The binder covered a mostly helical, hydrophobic surface of the HTH-type transcriptional regulator SarZ from Thermosipho, rich in phenylalanines and aliphatic side chains, with a few polar groups among them. All structures and outcomes here came from computation, and no affinity was measured.

Target sequence: MNKEDILKTIFSLVVNFVNFFQTNKVFSKMTTNEFYVFLFIALNKDVTMKECSQKLNLSKSTVTVIIDKLEHENLVKRKRSSKDRRKIFLILTKKGENIFHKFLEDFNKIVDYTISKIPDNELQIINKGFEYFIKNLGGEKK

Starting 65-residue minibinder: MPEEIRTALSAAFSSLFTVVEALEDLEDDDDDGDDGEEKKRALLNALTQLIVDLFELAKTMKRNQ

Backbone model:
Amino acid sequence: MNKEDILKTIFSLVVNFVNFFQTNKVFSKMTTNEFYVFLFIALNKDVTMKECSQKLNLSKSTVTVIIDKLEHENLVKRKRSSKDRRKIFLILTKKGENIFHKFLEDFNKIVDYTISKIPDNELQIINKGFEYFIKNLGGEKK
Amino acid sequence: MPEEIRTALSAAFSSLFTVVEALEDLEDDDDDGDDGEEKKRALLNALTQLIVDLFELAKTMKRNQ
């Protein structure tokens, strides 16, 4: 595969992801920080407000506003720790889980459609990475 | 091209190449102990960052329509 075809394929991948995020019914209405908080909660077990603030480099007040919005939309809920009642954990609701799993399916389809048709070994490595990501985030607990 | 878009696009490509590097690191070492688990975590973090950077690119392009 020549250099032009590789660049064209990479650009196509970016365009397809941009279009997905702009047209998706849920994600088109989110800010980047709201999406990042949602994704961080989806990817991690027993997330606290402090962990969100630290990982995303956002103030606690900013995270609180985001969590309040996500909770209002029934995507995230607060859960009090059984070990320390002053600790509040953030988890996905059933609606939030369904949206996240649908996202994983749609994201994988974009990667498969764009990359798997290309015989370049470097680009196929990217496809394997996204397959690994989907498999390890689709509810696997280890 | 607006500076916002150029910055967001550059971030997305940088994150993409980080994912490629993490995948190559994982494939170079078939026999993994603690080092292999850290490489898998690094790959997961790189993929997460790529997804977020693509999302920001989408928002940046929308703002500049």

The binder's first helix lay against target I10, V14, I125 and I126. Its second helix ran from target F133 past F35 and Y36 to F21 and the loop around M30. Each variant was made from the best design so far, and its changes were kept only where noted.

## Variant 1

V20→F/I51→L changed a first-helix valine touching target I126 and a second-helix isoleucine touching target F35, F107 and F133. With these changes, the binder was predicted to grip the target better, and both were kept. L51 additionally reached target L39 and F103, while F20 only grazed I126. Leucine may have fitted this aromatic pocket better, though the changes were not separated here.

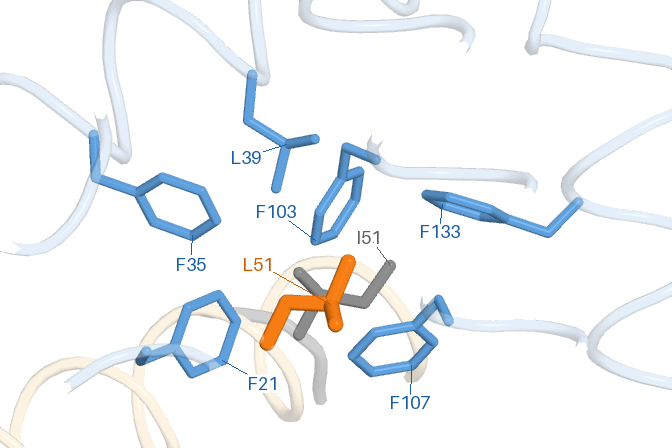
I51→L among target F35, L39, F103, F107 and F133, with the old side chain gray, the new one orange and target residues blue. The close-ups each come from a single predicted structure, whose polar contacts are dashed; the discussion ignores those that don't recur across predictions.

## Variant 2

In K40→R/F55→H, the lysine had no lasting contact, while the phenylalanine nestled among target F21, F27, M30, T31, T32 and F35. It would seem that the pair left predicted affinity far lower. No reliable bound arrangement emerged. Putting a smaller, more polar ring there may have been costly in this setting, but neither change could be blamed alone.

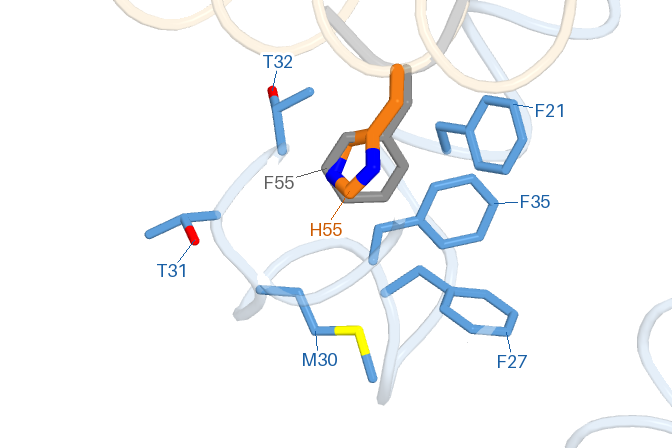
F55→H overlaid on the earlier pose, near target F21, F27, T32 and F35.

## Variant 3

E27→M/E56→N replaced glutamates that respectively grazed target I125 and hydrogen-bonded to target T32. This was a loss for modelled binding. M27 lay against target I125 and K128, N56 kept the hydrogen bond, and binder T48 gained target L39 and L43. Binder K59 lost its bond to the backbone of target F27, but the contacts gave no clear explanation overall.

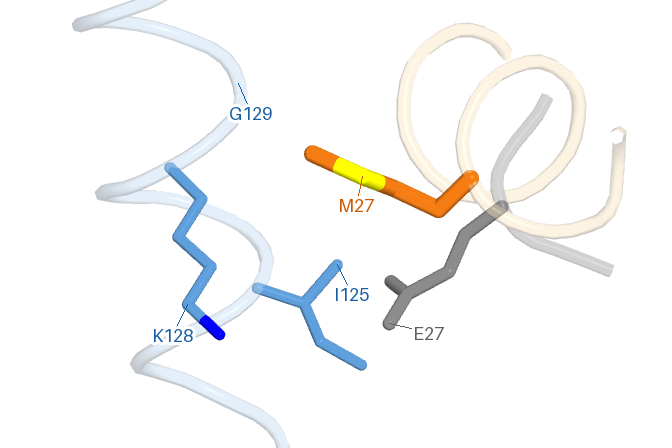
E27→M beside target I125, K128 and G129.

## Variant 4

L47→I/L51→I/F55→H altered the second helix, where L47 touched target F130 and F133, L51 filled the pocket between target F35 and F107, and F55 sat by target F21. Our calculations indicated that the combination strongly disfavored complex formation. The binder could not be placed with confidence, perhaps because too much neighboring packing was reshaped at once.

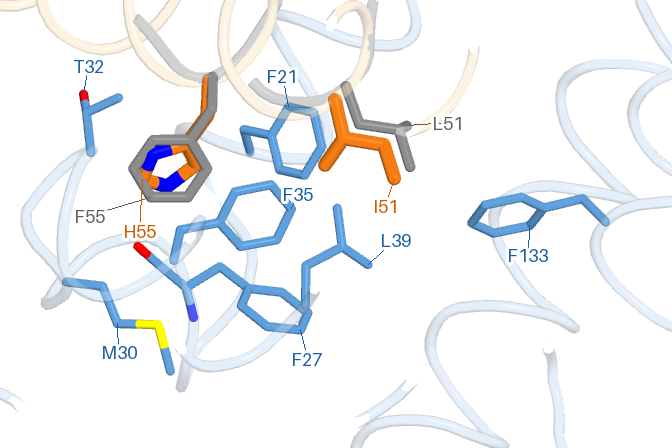
F55→H/L51→I overlaid on the earlier pose, near target F21, F35, L39 and F133.

## Variant 5

Next came L9→F/L54→V. L9 had brushed target V14, and L54 had rested on target V14, F17 and F21. This binder was predicted to bind about as strongly as the best design so far, and was not kept. F9 reached target F11, while V54 traded target V14 for V18, so hydrophobic contact was probably just redistributed.

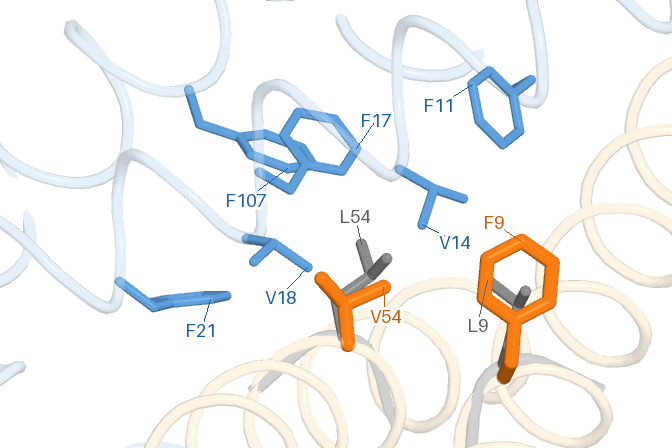
L54→V/L9→F with target F11, V14, F17, V18 and F21.

## Variant 6

L23→R/L26→Y/L50→K replaced three leucines, of which only L23 steadily touched the target, at G129. The changes made computed binding much weaker, with no dependable pose. Glycine leaves a shallow patch on a helix that leucine can cover, and arginine may have suited it poorly. The other changes could also have disturbed the binder's own packing.

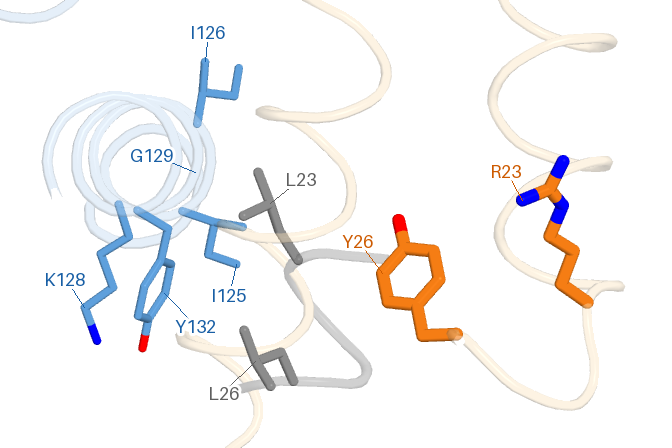
L23→R/L26→Y overlaid on the earlier pose, near target I125, K128, G129 and Y132.

## Variant 7

L47→V/K59→Y shortened a side chain touching target F130 and F133 and removed a lysine hydrogen-bonded to the backbone of target F27, S28 and M30. With this pair, the binder was expected to grip far worse. Its position was uncertain. Tyrosine cannot engage clustered carbonyls as lysine's ammonium group does, and valine may have left a gap.

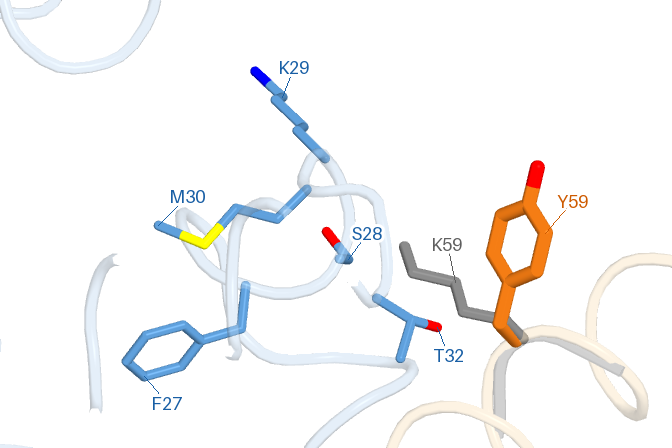
K59→Y overlaid on the earlier pose, near target F27, S28 and M30.

## Variant 8

Before L23→N/N45→E, the leucine covered target G129 and the asparagine just reached target K55. The changes appeared to leave predicted affinity lower. E45 formed a salt bridge with target K55, but N23 made no stable contact, and binder K59 lost its bond to target F27. The new charge pair apparently could not repay those losses.

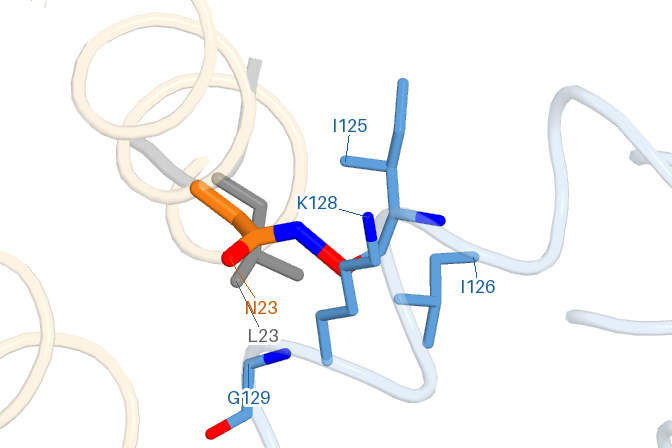
L23→N near target I125, I126, K128 and G129.

## Variant 9

F17→Y/F55→K changed binder rings lying respectively on target I10 and in the pocket lined by target F21 and F35. This was a large loss for predicted binding, and no trustworthy complex emerged. Burying lysine's charge among aromatic rings was a plausible cause, although the added tyrosine hydroxyl could have contributed.

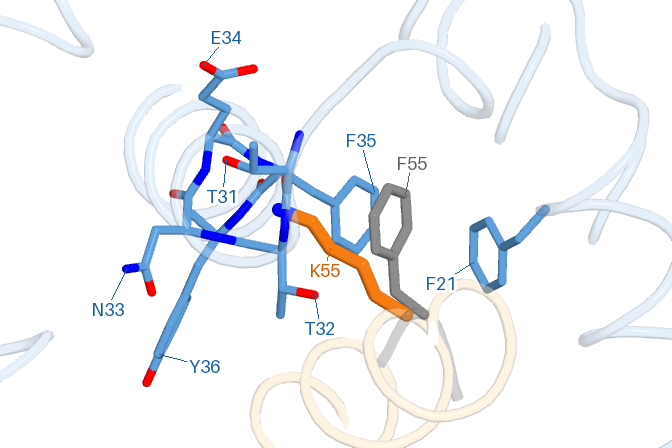
F55→K overlaid on the earlier pose, near target F21, T32 and F35.

## Variant 10

L47→I/F55→H revisited the leucine against target F130 and F133 and the phenylalanine between target F21 and F35. The calculations indicated that this pair strongly favored complex formation, and both changes were kept.

I47 added target F107. H55 still contacted target F21, T31, T32 and F35, and now hydrogen-bonded to T32 and the backbone of F27, a partner that binder K59 gave up. Histidine plausibly satisfied the pocket's polar edge while still supplying a flat ring.

Context mattered, since H55 had fared badly in variants 2 and 4. Variant 4 differed from this one only in having isoleucine at binder position 51, which isolated a strong predicted preference for leucine there. The contacts did not explain variant 2.

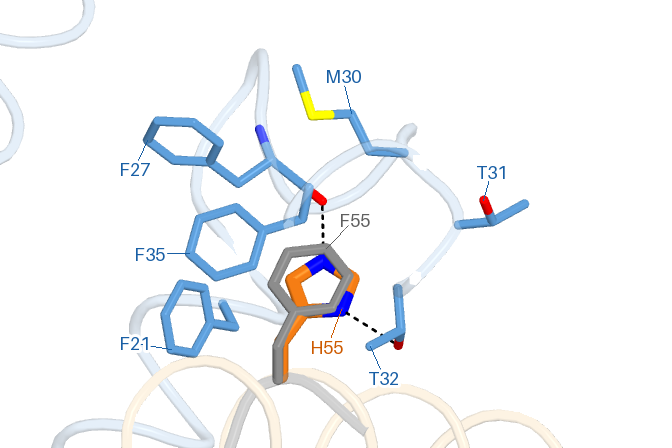
F55→H among target F21, F27, M30, T31, T32 and F35.

## Variant 11

E24→I/K40→R/L44→I followed. E24 had no regular partner, K40 by now lay on target Y132, and L44 touched target F133 and L137. This binder was predicted to bind more strongly than the best design so far, and all three changes were kept.

I24 reached target E122 and I126, while R40 only skimmed target F133 and I44 lost L137. Binder V19 and F20 gained target F130, and F20 also gained L13. Closer seating of the first helix may have outweighed the second helix's losses.

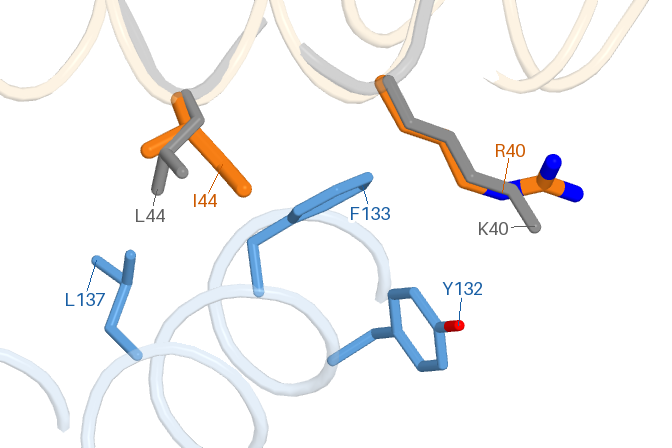
L44→I/K40→R beside target Y132, F133 and L137.

## Variant 12

I24→M/I44→W/E56→V changed residues touching, in order, target E122 and I126, F133, and T32. The combination made modelled binding much weaker. M24 added target I125 and W44 added target L43 and L137, but V56 could not hydrogen-bond to T32, and binder T48 left target Y36. The missing bond or displacement by the bulky tryptophan might have outweighed the extra contact.

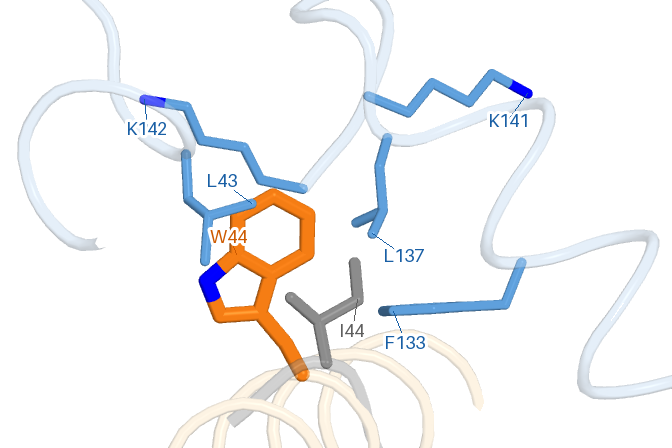
I44→W near target L43, F133 and L137.

## Variant 13

G36→A/N45→D replaced a glycine without a consistent partner and an asparagine grazing target K55. With these changes, the binder was predicted to grip about the same, and neither was kept. A36 also lacked a partner, while D45 formed a salt bridge with target K55. As in variant 8, that bridge came with no net gain, possibly because water competes well for such charges.

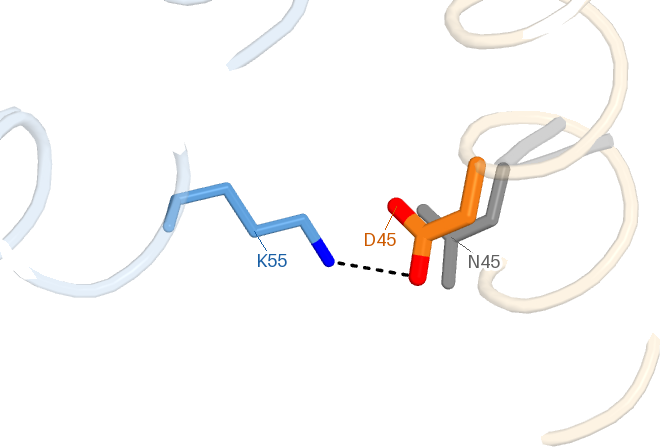
N45→D beside target K55.

## Variant 14

In R40→N/L54→I, the arginine had lightly touched target F133, and the leucine had sat on target V14, F17 and F21. The pair seemed to leave computed affinity far lower, and the binding geometry was unresolved. Branching near the backbone was an insufficient explanation, since valine had been tolerated at position 54 in variant 5. Isoleucine's particular shape or asparagine's weak helix preference might have mattered.

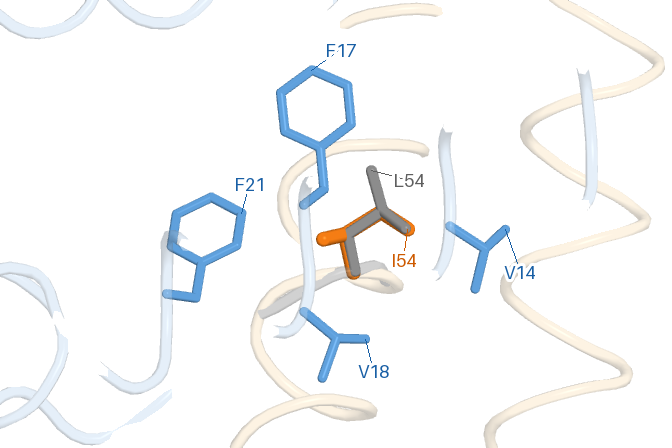
L54→I overlaid on the earlier pose, near target V14, F17, V18 and F21.

## Variant 15

F20→K/L43→K/A58→E involved both helices. Binder F20 covered target T9, I10, L13, I126 and F130, and binder L43 touched target F133. A58 lay against target V18 and F21, its backbone hydrogen-bonded to Q22. The result was a heavy loss for predicted binding, with no credible placement. All three changes put charges against hydrophobic surface, where shedding water was probably expensive.

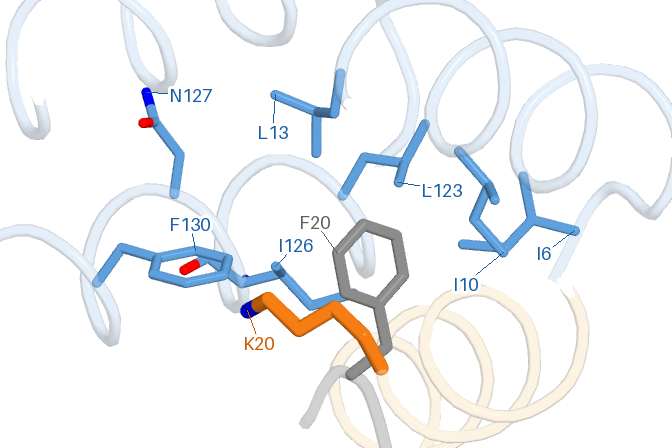
F20→K overlaid on the earlier pose, near target I10, L13, I126 and F130.

## Variant 16

T18→D/L23→E replaced a threonine with no persistent contact and a leucine now spanning target I126, G129 and F130. Our calculations indicated that this strongly disfavored the complex, and they gave no reliable pose. Arginine, asparagine and glutamate at position 23 had all accompanied declines, suggesting a need for a nonpolar side chain, although none was tested alone.

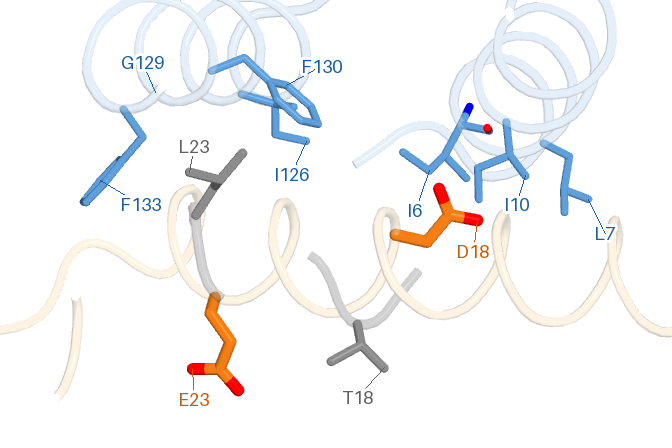
L23→E/T18→D overlaid on the earlier pose, near target I10, I126, G129 and F130.

## Variant 17

For N45→W/H55→L/Q65→N, the old N45 and Q65 had only brushed target K55 and Q22, respectively, whereas H55 hydrogen-bonded to target F27 and T32. This binder was expected to bind far more weakly than the best design so far. Its contacts could not be assigned reliably. Leucine offers neither a ring nor side-chain hydrogen bonds, making it the likeliest suspect.

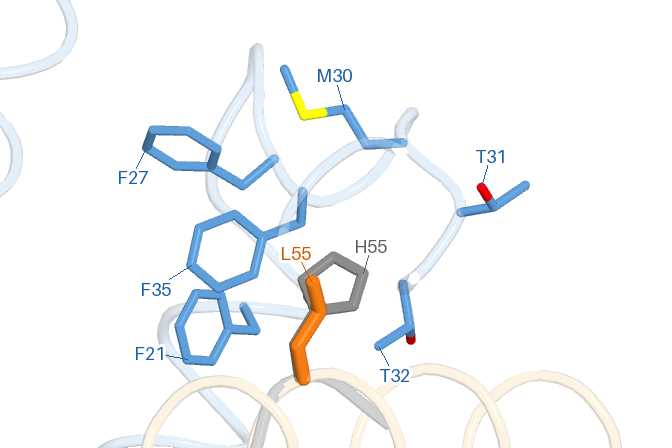
H55→L overlaid on the earlier pose, near target F21, F27, T32 and F35.

## Variant 18

F17→A/L54→M/H55→Y changed the binder's ring on target I10, its leucine on target V14, F17 and F21, and its histidine bonded to target F27 and T32. This made predicted binding much weaker, leaving no convincing bound structure. Tyrosine may have been too long for the pocket, while alanine probably gave up useful packing.

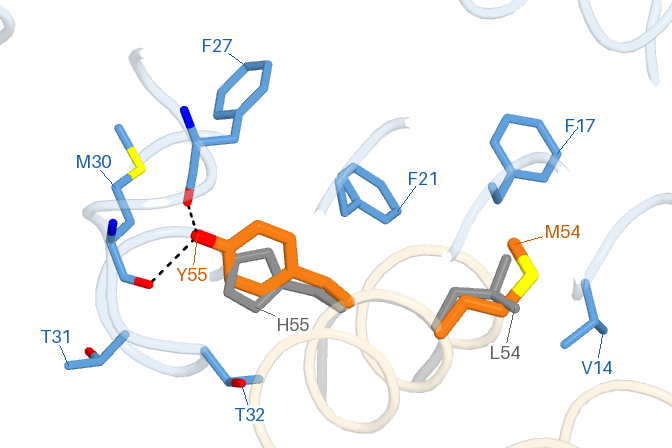
H55→Y/L54→M with target V14, F17, F21, F27 and T32.

## What the predictions favored

The best design overall was variant 11, carrying V20→F/E24→I/K40→R/L44→I/L47→I/I51→L/F55→H. It was predicted to bind far better than the start, with a confidently modelled interface.

Final sequence: MPEEIRTALSAAFSSLFTVFEALIDLEDDDDDGDDGEEKRRALINAITQLLVDLHELAKTMKRNQ

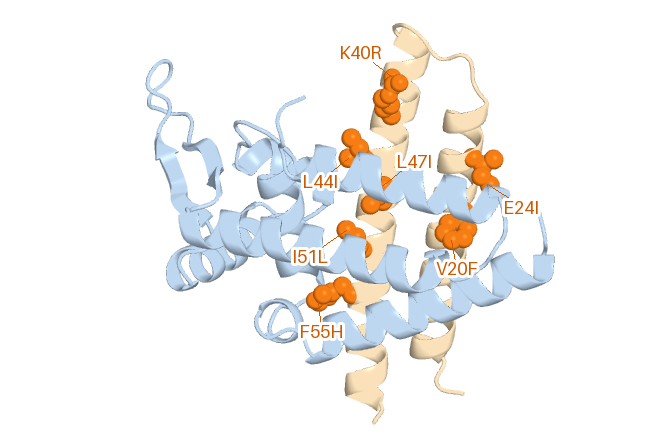
The whole final complex, with the target pale blue, the binder pale orange and side chains that differ from the start as orange spheres.

On the binder's first helix, the predictions favored a continuous hydrophobic face: F13, L16 and F17 around target I10, F20 bridging target I10 and F130, and L23 and I24 on target I126.

On the second helix, they favored aliphatic side chains at binder positions 43, 44 and 47 against target F133, and at 54 against target F17 and F21. Shape mattered most clearly at 51, where leucine beat isoleucine in the pocket of target F35, L39, F103 and F107. Histidine suited position 55 when accompanied by I47 and L51. Beside it, the best design retained polar anchors, with E56 bonded to target T32 and K59 to the backbone of target S28 and M30.

Because changes came in groups, the warnings are inferences. The predictions argued against charges on the hydrophobic face, polar residues at binder position 23, and lysine, leucine or tyrosine at 55. They also gave no reason to pursue a salt bridge to target K55, or extra hydrophobic bulk at the expense of the hydrogen bonds around target T32.